# Antibody Fv design against a small bacterial coiled-coil protein

Target sequence: MADQEQAELRLQLARLRQEHADFDAAIEAMETTGCDRLQIQRMKKKKLLIKDRLQDLEDQVLPDIIA

Starting Fv: VH: EVQLVESGGGLVQPGGSLRLSCAASGFTASKYFMNWVRQAPGKGLEWVGEIYPDKGELTTHYAESVKGRFTISRDDSKNSLYLQMNSLKTEDTAVYYCARLILVVDPGGKYNIVLDPWGQGTTVTVSS VL: DIVMTQTPLSLSVTPGQPASISCKSSQSLVLFGDDTNLNWVLQKPGQSPQRLIYEVSNRFSGVPDRFSGSGSGTDFTLKISRVEAEDVGVYYCMQGLSNTTFGQGTKLEIK

Structure prediction before any mutation:
Amino acid sequence: MADQEQAELRLQLARLRQEHADFDAAIEAMETTGCDRLQIQRMKKKKLLIKDRLQDLEDQVLPDIIA
Amino acid sequence: EVQLVESGGGLVQPGGSLRLSCAASGFTASKYFMNWVRQAPGKGLEWVGEIYPDKGELTTHYAESVKGRFTISRDDSKNSLYLQMNSLKTEDTAVYYCARLILVVDPGGKYNIVLDPWGQGTTVTVSS
Amino acid sequence: DIVMTQTPLSLSVTPGQPASISCKSSQSLVLFGDDTNLNWVLQKPGQSPQRLIYEVSNRFSGVPDRFSGSGSGTDFTLKISRVEAEDVGVYYCMQGLSNTTFGQGTKLEIK
Repeated sequence: MADQEQAELRLQLARLRQEHADFDAAIEAMETTGCDRLQIQRMKKKKLLIKDRLQDLEDQVLPDIIA
Repeated sequence: EVQLVESGGGLVQPGGSLRLSCAASGFTASKYFMNWVRQAPGKGLEWVGEIYPDKGELTTHYAESVKGRFTISRDDSKNSLYLQMNSLKTEDTAVYYCARLILVVDPGGKYNIVLDPWGQGTTVTVSS
Repeated sequence: DIVMTQTPLSLSVTPGQPASISCKSSQSLVLFGDDTNLNWVLQKPGQSPQRLIYEVSNRFSGVPDRFSGSGSGTDFTLKISRVEAEDVGVYYCMQGLSNTTFGQGTKLEIK
């Protein structure tokens, strides 16, 4: 029960970490090429919202006791 | 259970001031984008402003209709946010809601960005 | 800011009949990687607003399957295949990734 719940949390965490990294890279590229400022603002806000969720999930993940 | 409760509404004359409070429970409000949204009688929803932390600093944004007159702040020790309203106009008459903007992941792994929860609202009437 | 324009502003529908609500944004809501951050919110009479649809077409838990969302870019639609009495209220489209903006609202009433 708790082990499956923790595995699902770790999967969500891994997906969000990848999403955050993808947005970070995309924002860097968009700033370099001078893309639309409103679009960059929206990307940055979503990246912050992803970070808020990452921190919330990281607080819920227990250390691996068996390891 | 996550919950937001607004308070501090009332009757005020044009040019007056009023401070609204929003108490959060079930989550730490200081970690999230927190918003004020208002609804004039018989009208639709209008975003008023937001407050959020970015790299340890508080950032606020406001709708053009309230910029310079309204200020959002928070008291982290009370898990609360505030809306200071100055130079009130009759157009500011509305129910004022606080709401949290968050990214939620559903079981299928889809992300969404929602205002959740919403408070029940507090009524501000600006009238002579 | 991104302006959200809804049509119609009011609907009166016979129970069991379909309803359709349009939302147009002043700029594309598409983000990097096919993200389209368009949500629908319902405010039932005497209640606070509540979430309905996220990312154009995805229903929140507990939302009946008679609700469906569609669209892309700047043009979006919310449909109710068979309106029921519990569906009365005001429907808003919204986006939250710049300064948050809402459509004007569409009031749904039963005839």

The site is helical, mixing hydrophobic residues (Leu16, Met43, Leu48, Leu49, Ile50) with basic (Arg42, Lys45, Lys46) and acidic ones (Glu19, Asp56). Binder residues are marked VH or VL, unmarked residues are the target's, and numbering is sequential along each chain. All structures and binding outcomes here are computed, not measured.

1. What follows from changing VH Phe33, which rests against Lys45, Leu48 and Leu49, to Ile, and VH Gly108, without stable contacts, to Glu? Computed binding goes down, so the start remains the current lead. VH Glu108 gains a backbone hydrogen bond to Arg15, but VH Ile33 loses Leu49, which may matter more.

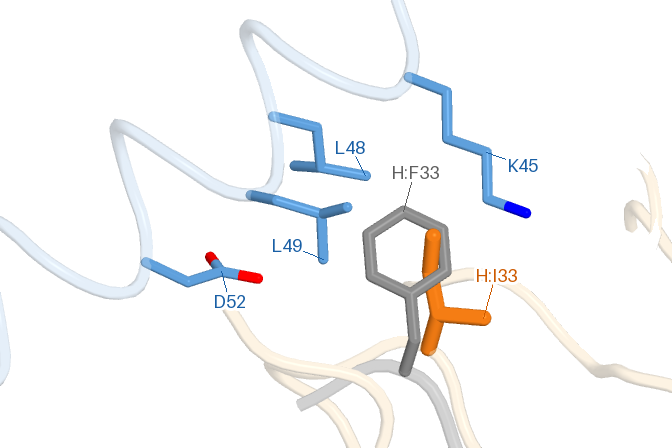
VH Phe33 to Ile near Lys45, Leu48 and Leu49, with the old side chain gray, the new orange and target residues blue. Dashes in these pictures mark polar contacts in a single prediction; the text follows the consensus of the predictions, so the two can differ.

2. How do VH Tyr32 to Leu and VL Gly96 to Glu fare, when the tyrosine grazes Asp52 and Asp56 and the glycine's backbone hydrogen-bonds to Lys45? Predicted affinity falls. VH Leu32 has no lasting contact and VL Glu96 loses the hydrogen bond; either could contribute.

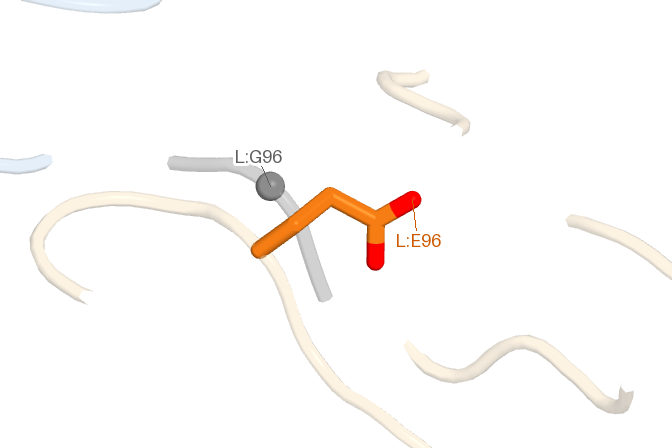
VL Gly96 to Glu.

3. VL Gly96 and VL Ser98 both make backbone hydrogen bonds to Lys45; what if each becomes Ile? The modelled interface deteriorates sharply, with no reliable binding position. Two branched side chains may crowd the loop around the lysine.

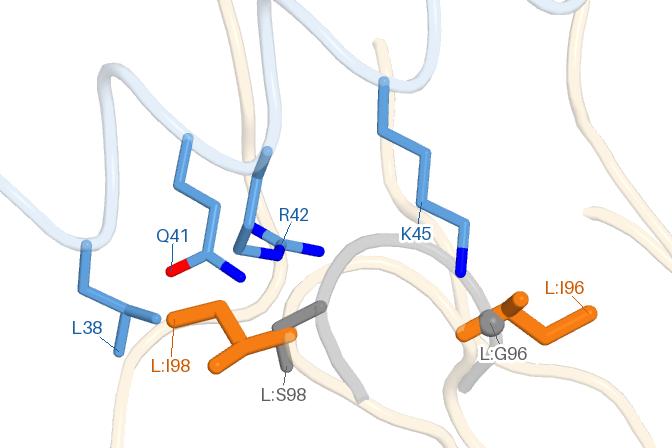
VL Gly96 and VL Ser98 to Ile, overlaid on the lead's pose near Arg42 and Lys45.

4. What about changing that same VL Gly96 to Ala, and VL Phe32, against Asp22, Ala26 and Met43, to Leu? Predicted affinity rises, and both replacements enter the current lead. VL Leu32 meets Asp22, Phe23 and Met43, while VL Ala96 keeps the Lys45 bond, perhaps because a methyl fits where larger groups cannot. Neither can be credited alone.

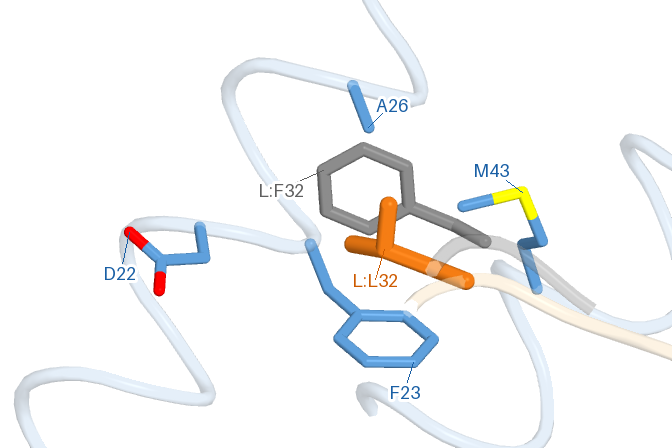
VL Phe32 to Leu near Asp22, Phe23, Ala26 and Met43.

5. VH Leu103 lies against Leu49, Ile50 and Arg53, and VL Leu29 makes a backbone hydrogen bond to Arg42; what if they become Tyr and Asn, respectively? Computed binding goes down steeply, leaving the pose uncertain. Tyrosine may fit poorly in the leucine's space.

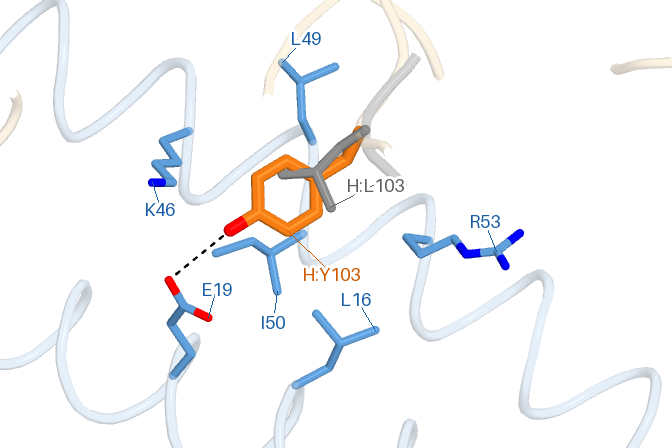
VH Leu103 to Tyr near Leu49, Ile50 and Arg53.

6. What comes of VH Phe33 to Arg with VH Leu103 to Asn, replacing two residues that cover Leu49? The pair is computed to be strongly unfavorable, and no dependable complex emerges. Polar side chains probably suit this hydrophobic patch poorly.

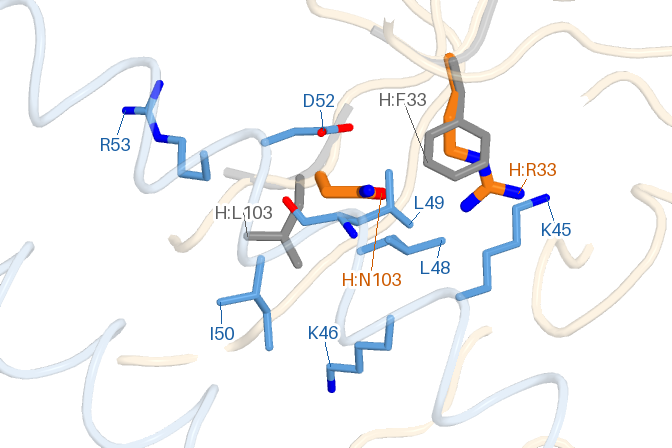
VH Phe33 to Arg and VH Leu103 to Asn, overlaid on the lead's pose around Leu49.

7. VH Tyr52 touches Leu48, and VH Leu101 touches Leu49; how do Phe and Val do in their respective places? Predicted affinity decreases greatly. The Fv cannot be placed reliably, so contacts do not explain why such conservative replacements cost so much.

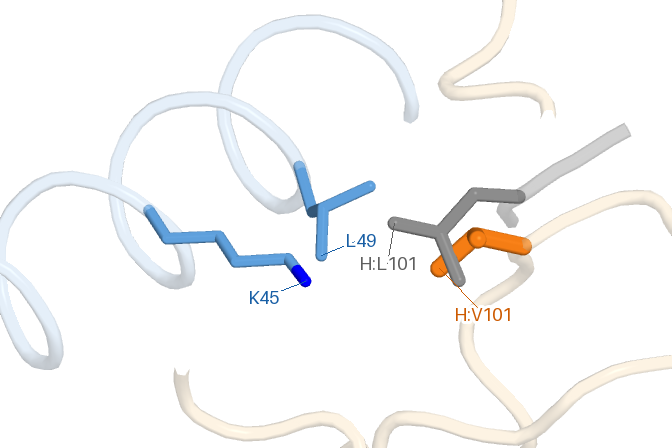
VH Leu101 to Val near Lys45 and Leu49.

8. What if VH Leu103, on the Leu49 patch, becomes Lys, while VH Tyr111, hydrogen-bonded to Glu19 and lying against Lys46, becomes Glu? The modelled interface deteriorates severely, and the pose is unresolved. Burying a charge and placing an acid beside Glu19 are both plausible costs.

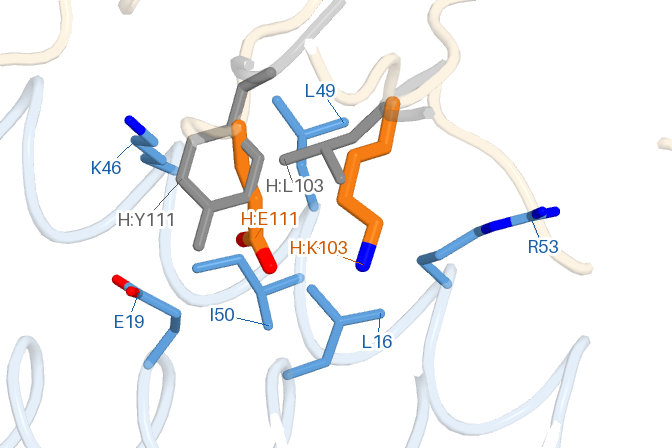
VH Leu103 to Lys and VH Tyr111 to Glu, overlaid on the lead's pose near Glu19 and Leu49.

9. VH Glu50 forms a salt bridge with Lys45, and VL Leu31 contacts Arg42 and Met43; what happens when they become Asp and Gln, respectively? Predicted affinity falls sharply, without a trustworthy pose. The shorter acid may miss Lys45, and glutamine may cover Met43 poorly.

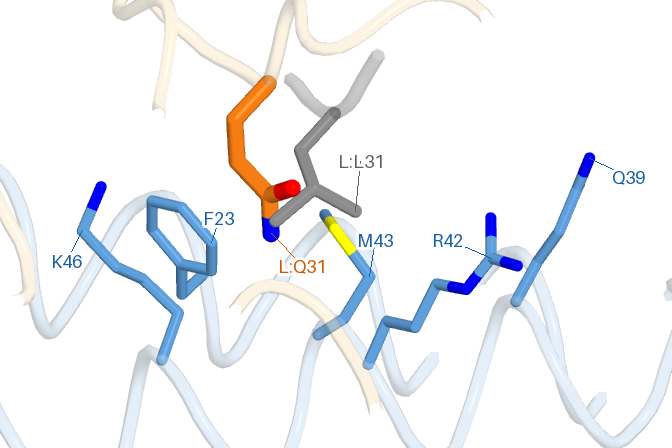
VL Leu31 to Gln near Phe23, Arg42 and Met43.

10. How does VH Phe33 to Ile, at the Leu48 and Leu49 patch, combine with VL Leu97 to Met, where leucine touches Arg42 and Lys46? Computed binding is about unchanged, and the current lead stays. VH Ile33 retains Leu49 this time, while VL Met97 only brushes Arg42 and Lys45. Gains and losses elsewhere may cancel.

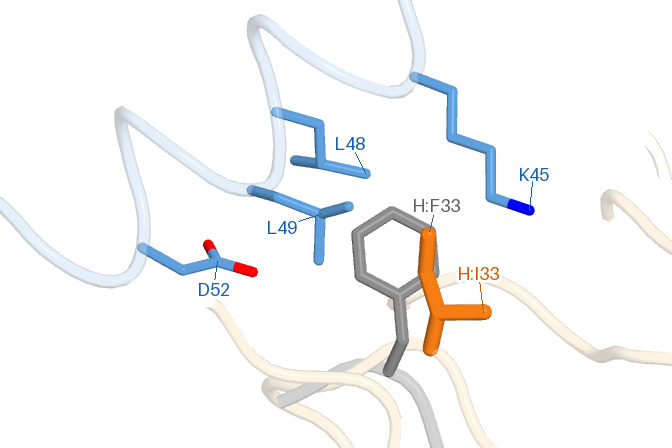
VH Phe33 to Ile near Lys45, Leu48 and Leu49.

11. And if VH Phe33 to Ile, at that same patch, accompanies VL Asp35 to Ser, replacing a salt-bridge partner of Lys46? Computed binding goes far down, with no settled pose. Since VH Ile33 is tolerated in design 10, suspicion falls on the missing acid or the combination.

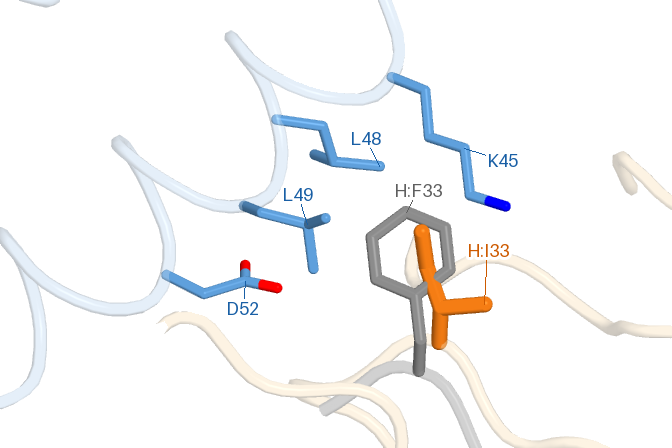
VH Phe33 to Ile beside Lys45, Leu48, Leu49 and Asp52.

12. What results from changing VH Tyr111, against Glu19 and Lys46, to Thr, and VL Leu97, against Arg42 and Lys46, to Ile? The modelled interface improves, and both replacements are carried forward. VH Thr111 hydrogen-bonds to both Glu19 and Lys46, VL Ile97 keeps Arg42, and several contacts shift elsewhere. A compact hydroxyl side chain may suit the charged pair, though its effect is not isolated.

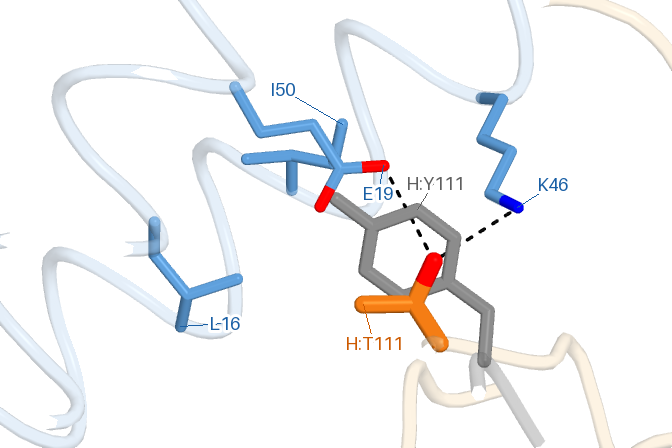
VH Tyr111 to Thr near Glu19 and Lys46.

13. VH Tyr32 skims Asp52 and Asp56, and VH Gly109 skims Arg15 and Glu19; what if they become Arg and Glu, respectively? Predicted affinity decreases. VH Arg32 forms a salt bridge with Asp56, but VH Glu109 only grazes Arg15. Losing glycine's flexibility or adding an acid near Glu19 may outweigh the bridge.

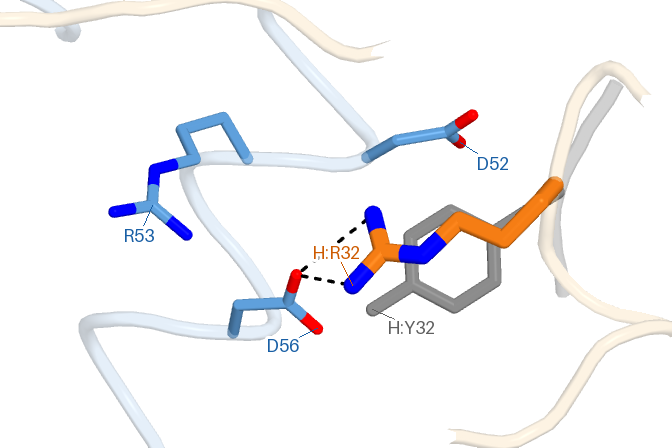
VH Tyr32 to Arg near Asp52, Arg53 and Asp56.

14. What if VH Tyr32 to Arg, beside the same aspartates, comes with VH Asn112 to Ser, at a position lacking stable contacts? Predicted affinity increases, making this the current lead. VH Arg32 again pairs with Asp56, while VH Ser112 stays off the target. The bridge is a likely contributor, though serine could help indirectly through loop shape.

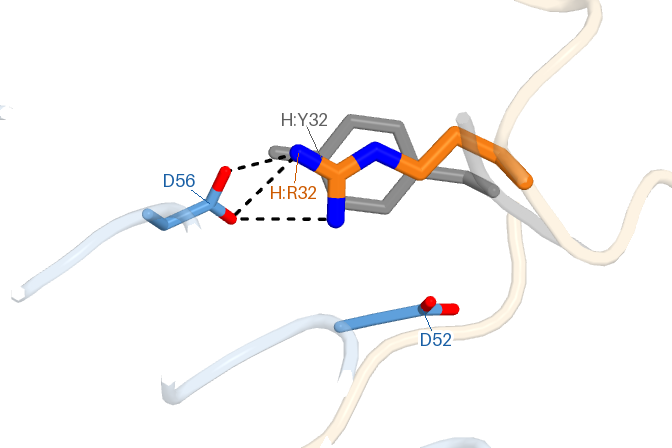
VH Tyr32 to Arg near Asp52 and Asp56.

15. How do VH Asp106 to Ser and VH Gly108 to Glu fare, where the originals lightly touch Gln12 and Arg15, respectively? Predicted affinity holds roughly steady, and neither is kept. Both contacts remain marginal, suggesting that charge matters little at these positions.

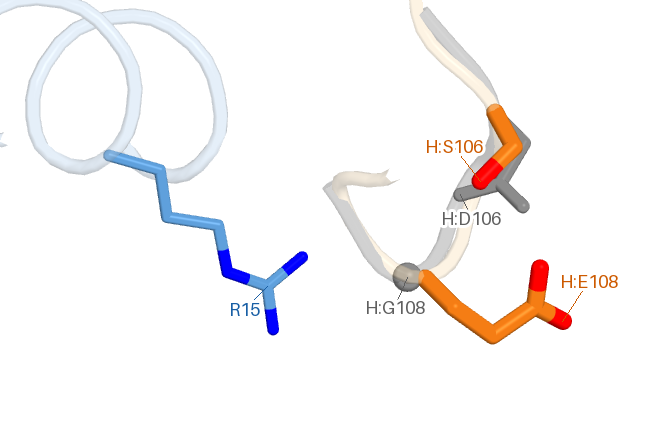
VH Asp106 to Ser and VH Gly108 to Glu near Arg15.

16. VL Asp35 now sits near the like-charged Glu19, and VL Asn37 hydrogen-bonds to Lys46; what if they become Leu and Glu, respectively? This design is computed to be unfavorable. VL Glu37 gains a salt bridge with Lys46, while VL Leu35 hardly reaches the target. The contacts do not readily explain the decline.

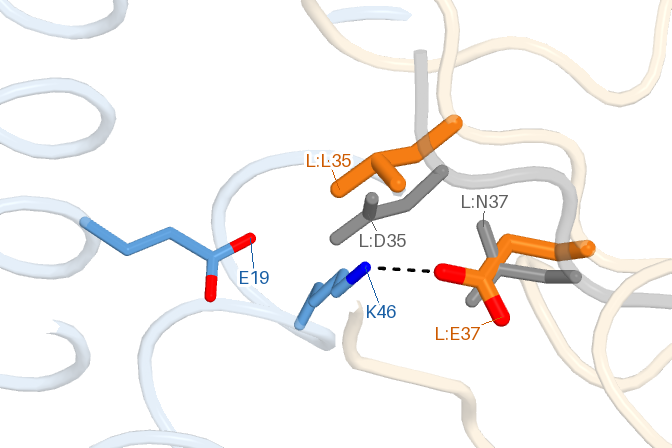
VL Asp35 to Leu and VL Asn37 to Glu near Glu19 and Lys46.

17. What follows when VH Leu103, among Lys46, Leu49, Ile50 and Arg53, becomes Val, and VL Ile97, against Arg42, becomes Tyr? Computed binding goes down markedly. VL Tyr97 keeps Arg42, but VH Val103 reaches only Leu49 and Ile50, suggesting that length matters here as well as hydrophobicity.

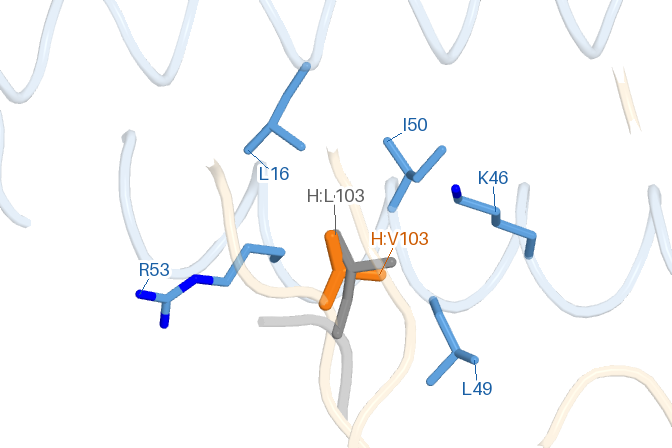
VH Leu103 to Val near Lys46, Leu49, Ile50 and Arg53.

18. What about changing VH Leu103, in that same niche, to Asp, and VH Thr111, hydrogen-bonded to Glu19 and Lys46, to Ile? Predicted affinity falls steeply, and no convincing pose remains. Aspartate probably resists burial, and isoleucine has no hydroxyl to offer the charged pair.

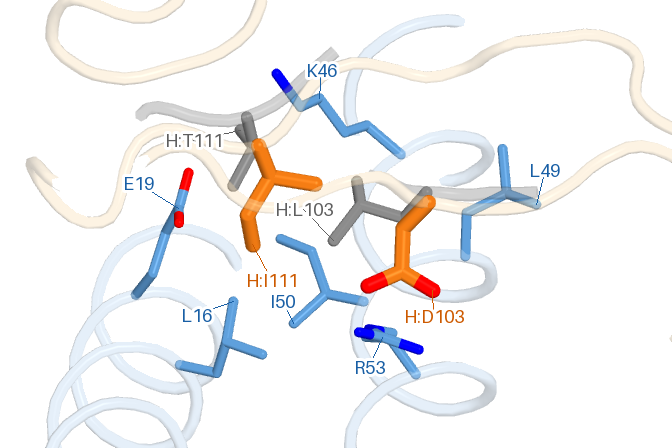
VH Leu103 to Asp and VH Thr111 to Ile, overlaid on the lead's pose near Glu19, Lys46 and Leu49.

Design 14 is the best overall, with predicted binding far above the start. It carries VH Tyr32 to Arg, VH Tyr111 to Thr, VH Asn112 to Ser, VL Phe32 to Leu, VL Gly96 to Ala and VL Leu97 to Ile.

Final Fv: VH: EVQLVESGGGLVQPGGSLRLSCAASGFTASKRFMNWVRQAPGKGLEWVGEIYPDKGELTTHYAESVKGRFTISRDDSKNSLYLQMNSLKTEDTAVYYCARLILVVDPGGKTSIVLDPWGQGTTVTVSS VL: DIVMTQTPLSLSVTPGQPASISCKSSQSLVLLGDDTNLNWVLQKPGQSPQRLIYEVSNRFSGVPDRFSGSGSGTDFTLKISRVEAEDVGVYYCMQAISNTTFGQGTKLEIK

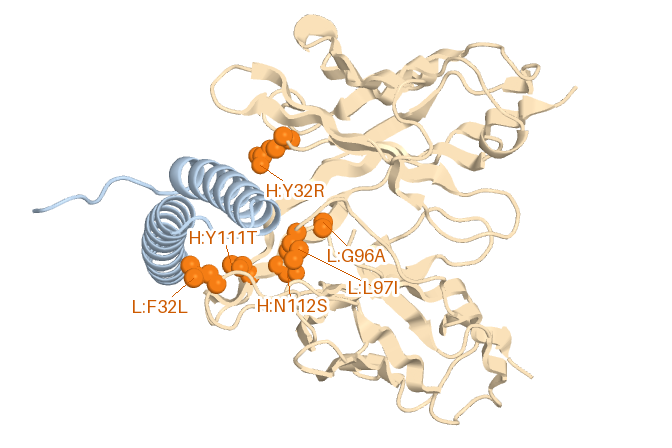
The final complex, target pale blue and binder pale orange, with side chains that differ from the start as orange spheres.

The predictions favor hydrophobic cover on two patches: VH Phe33, VH Leu101 and VH Leu103 around Leu49, and VL Leu31 and VL Leu32 over Phe23 and Met43. Around these, they favor matched polar partners: VH Glu50 for Lys45, VH Thr111 for Glu19 and Lys46, and VH Arg32 for Asp56. Small residues at VL 96 and VL 98 preserve backbone hydrogen bonds to Lys45.

They disfavor bulk in those small positions, polar groups on the hydrophobic patches and, most consistently, replacing VH Leu103. An added salt bridge does not guarantee a computed gain. Because the replacements come in pairs, each single-position preference remains an inference.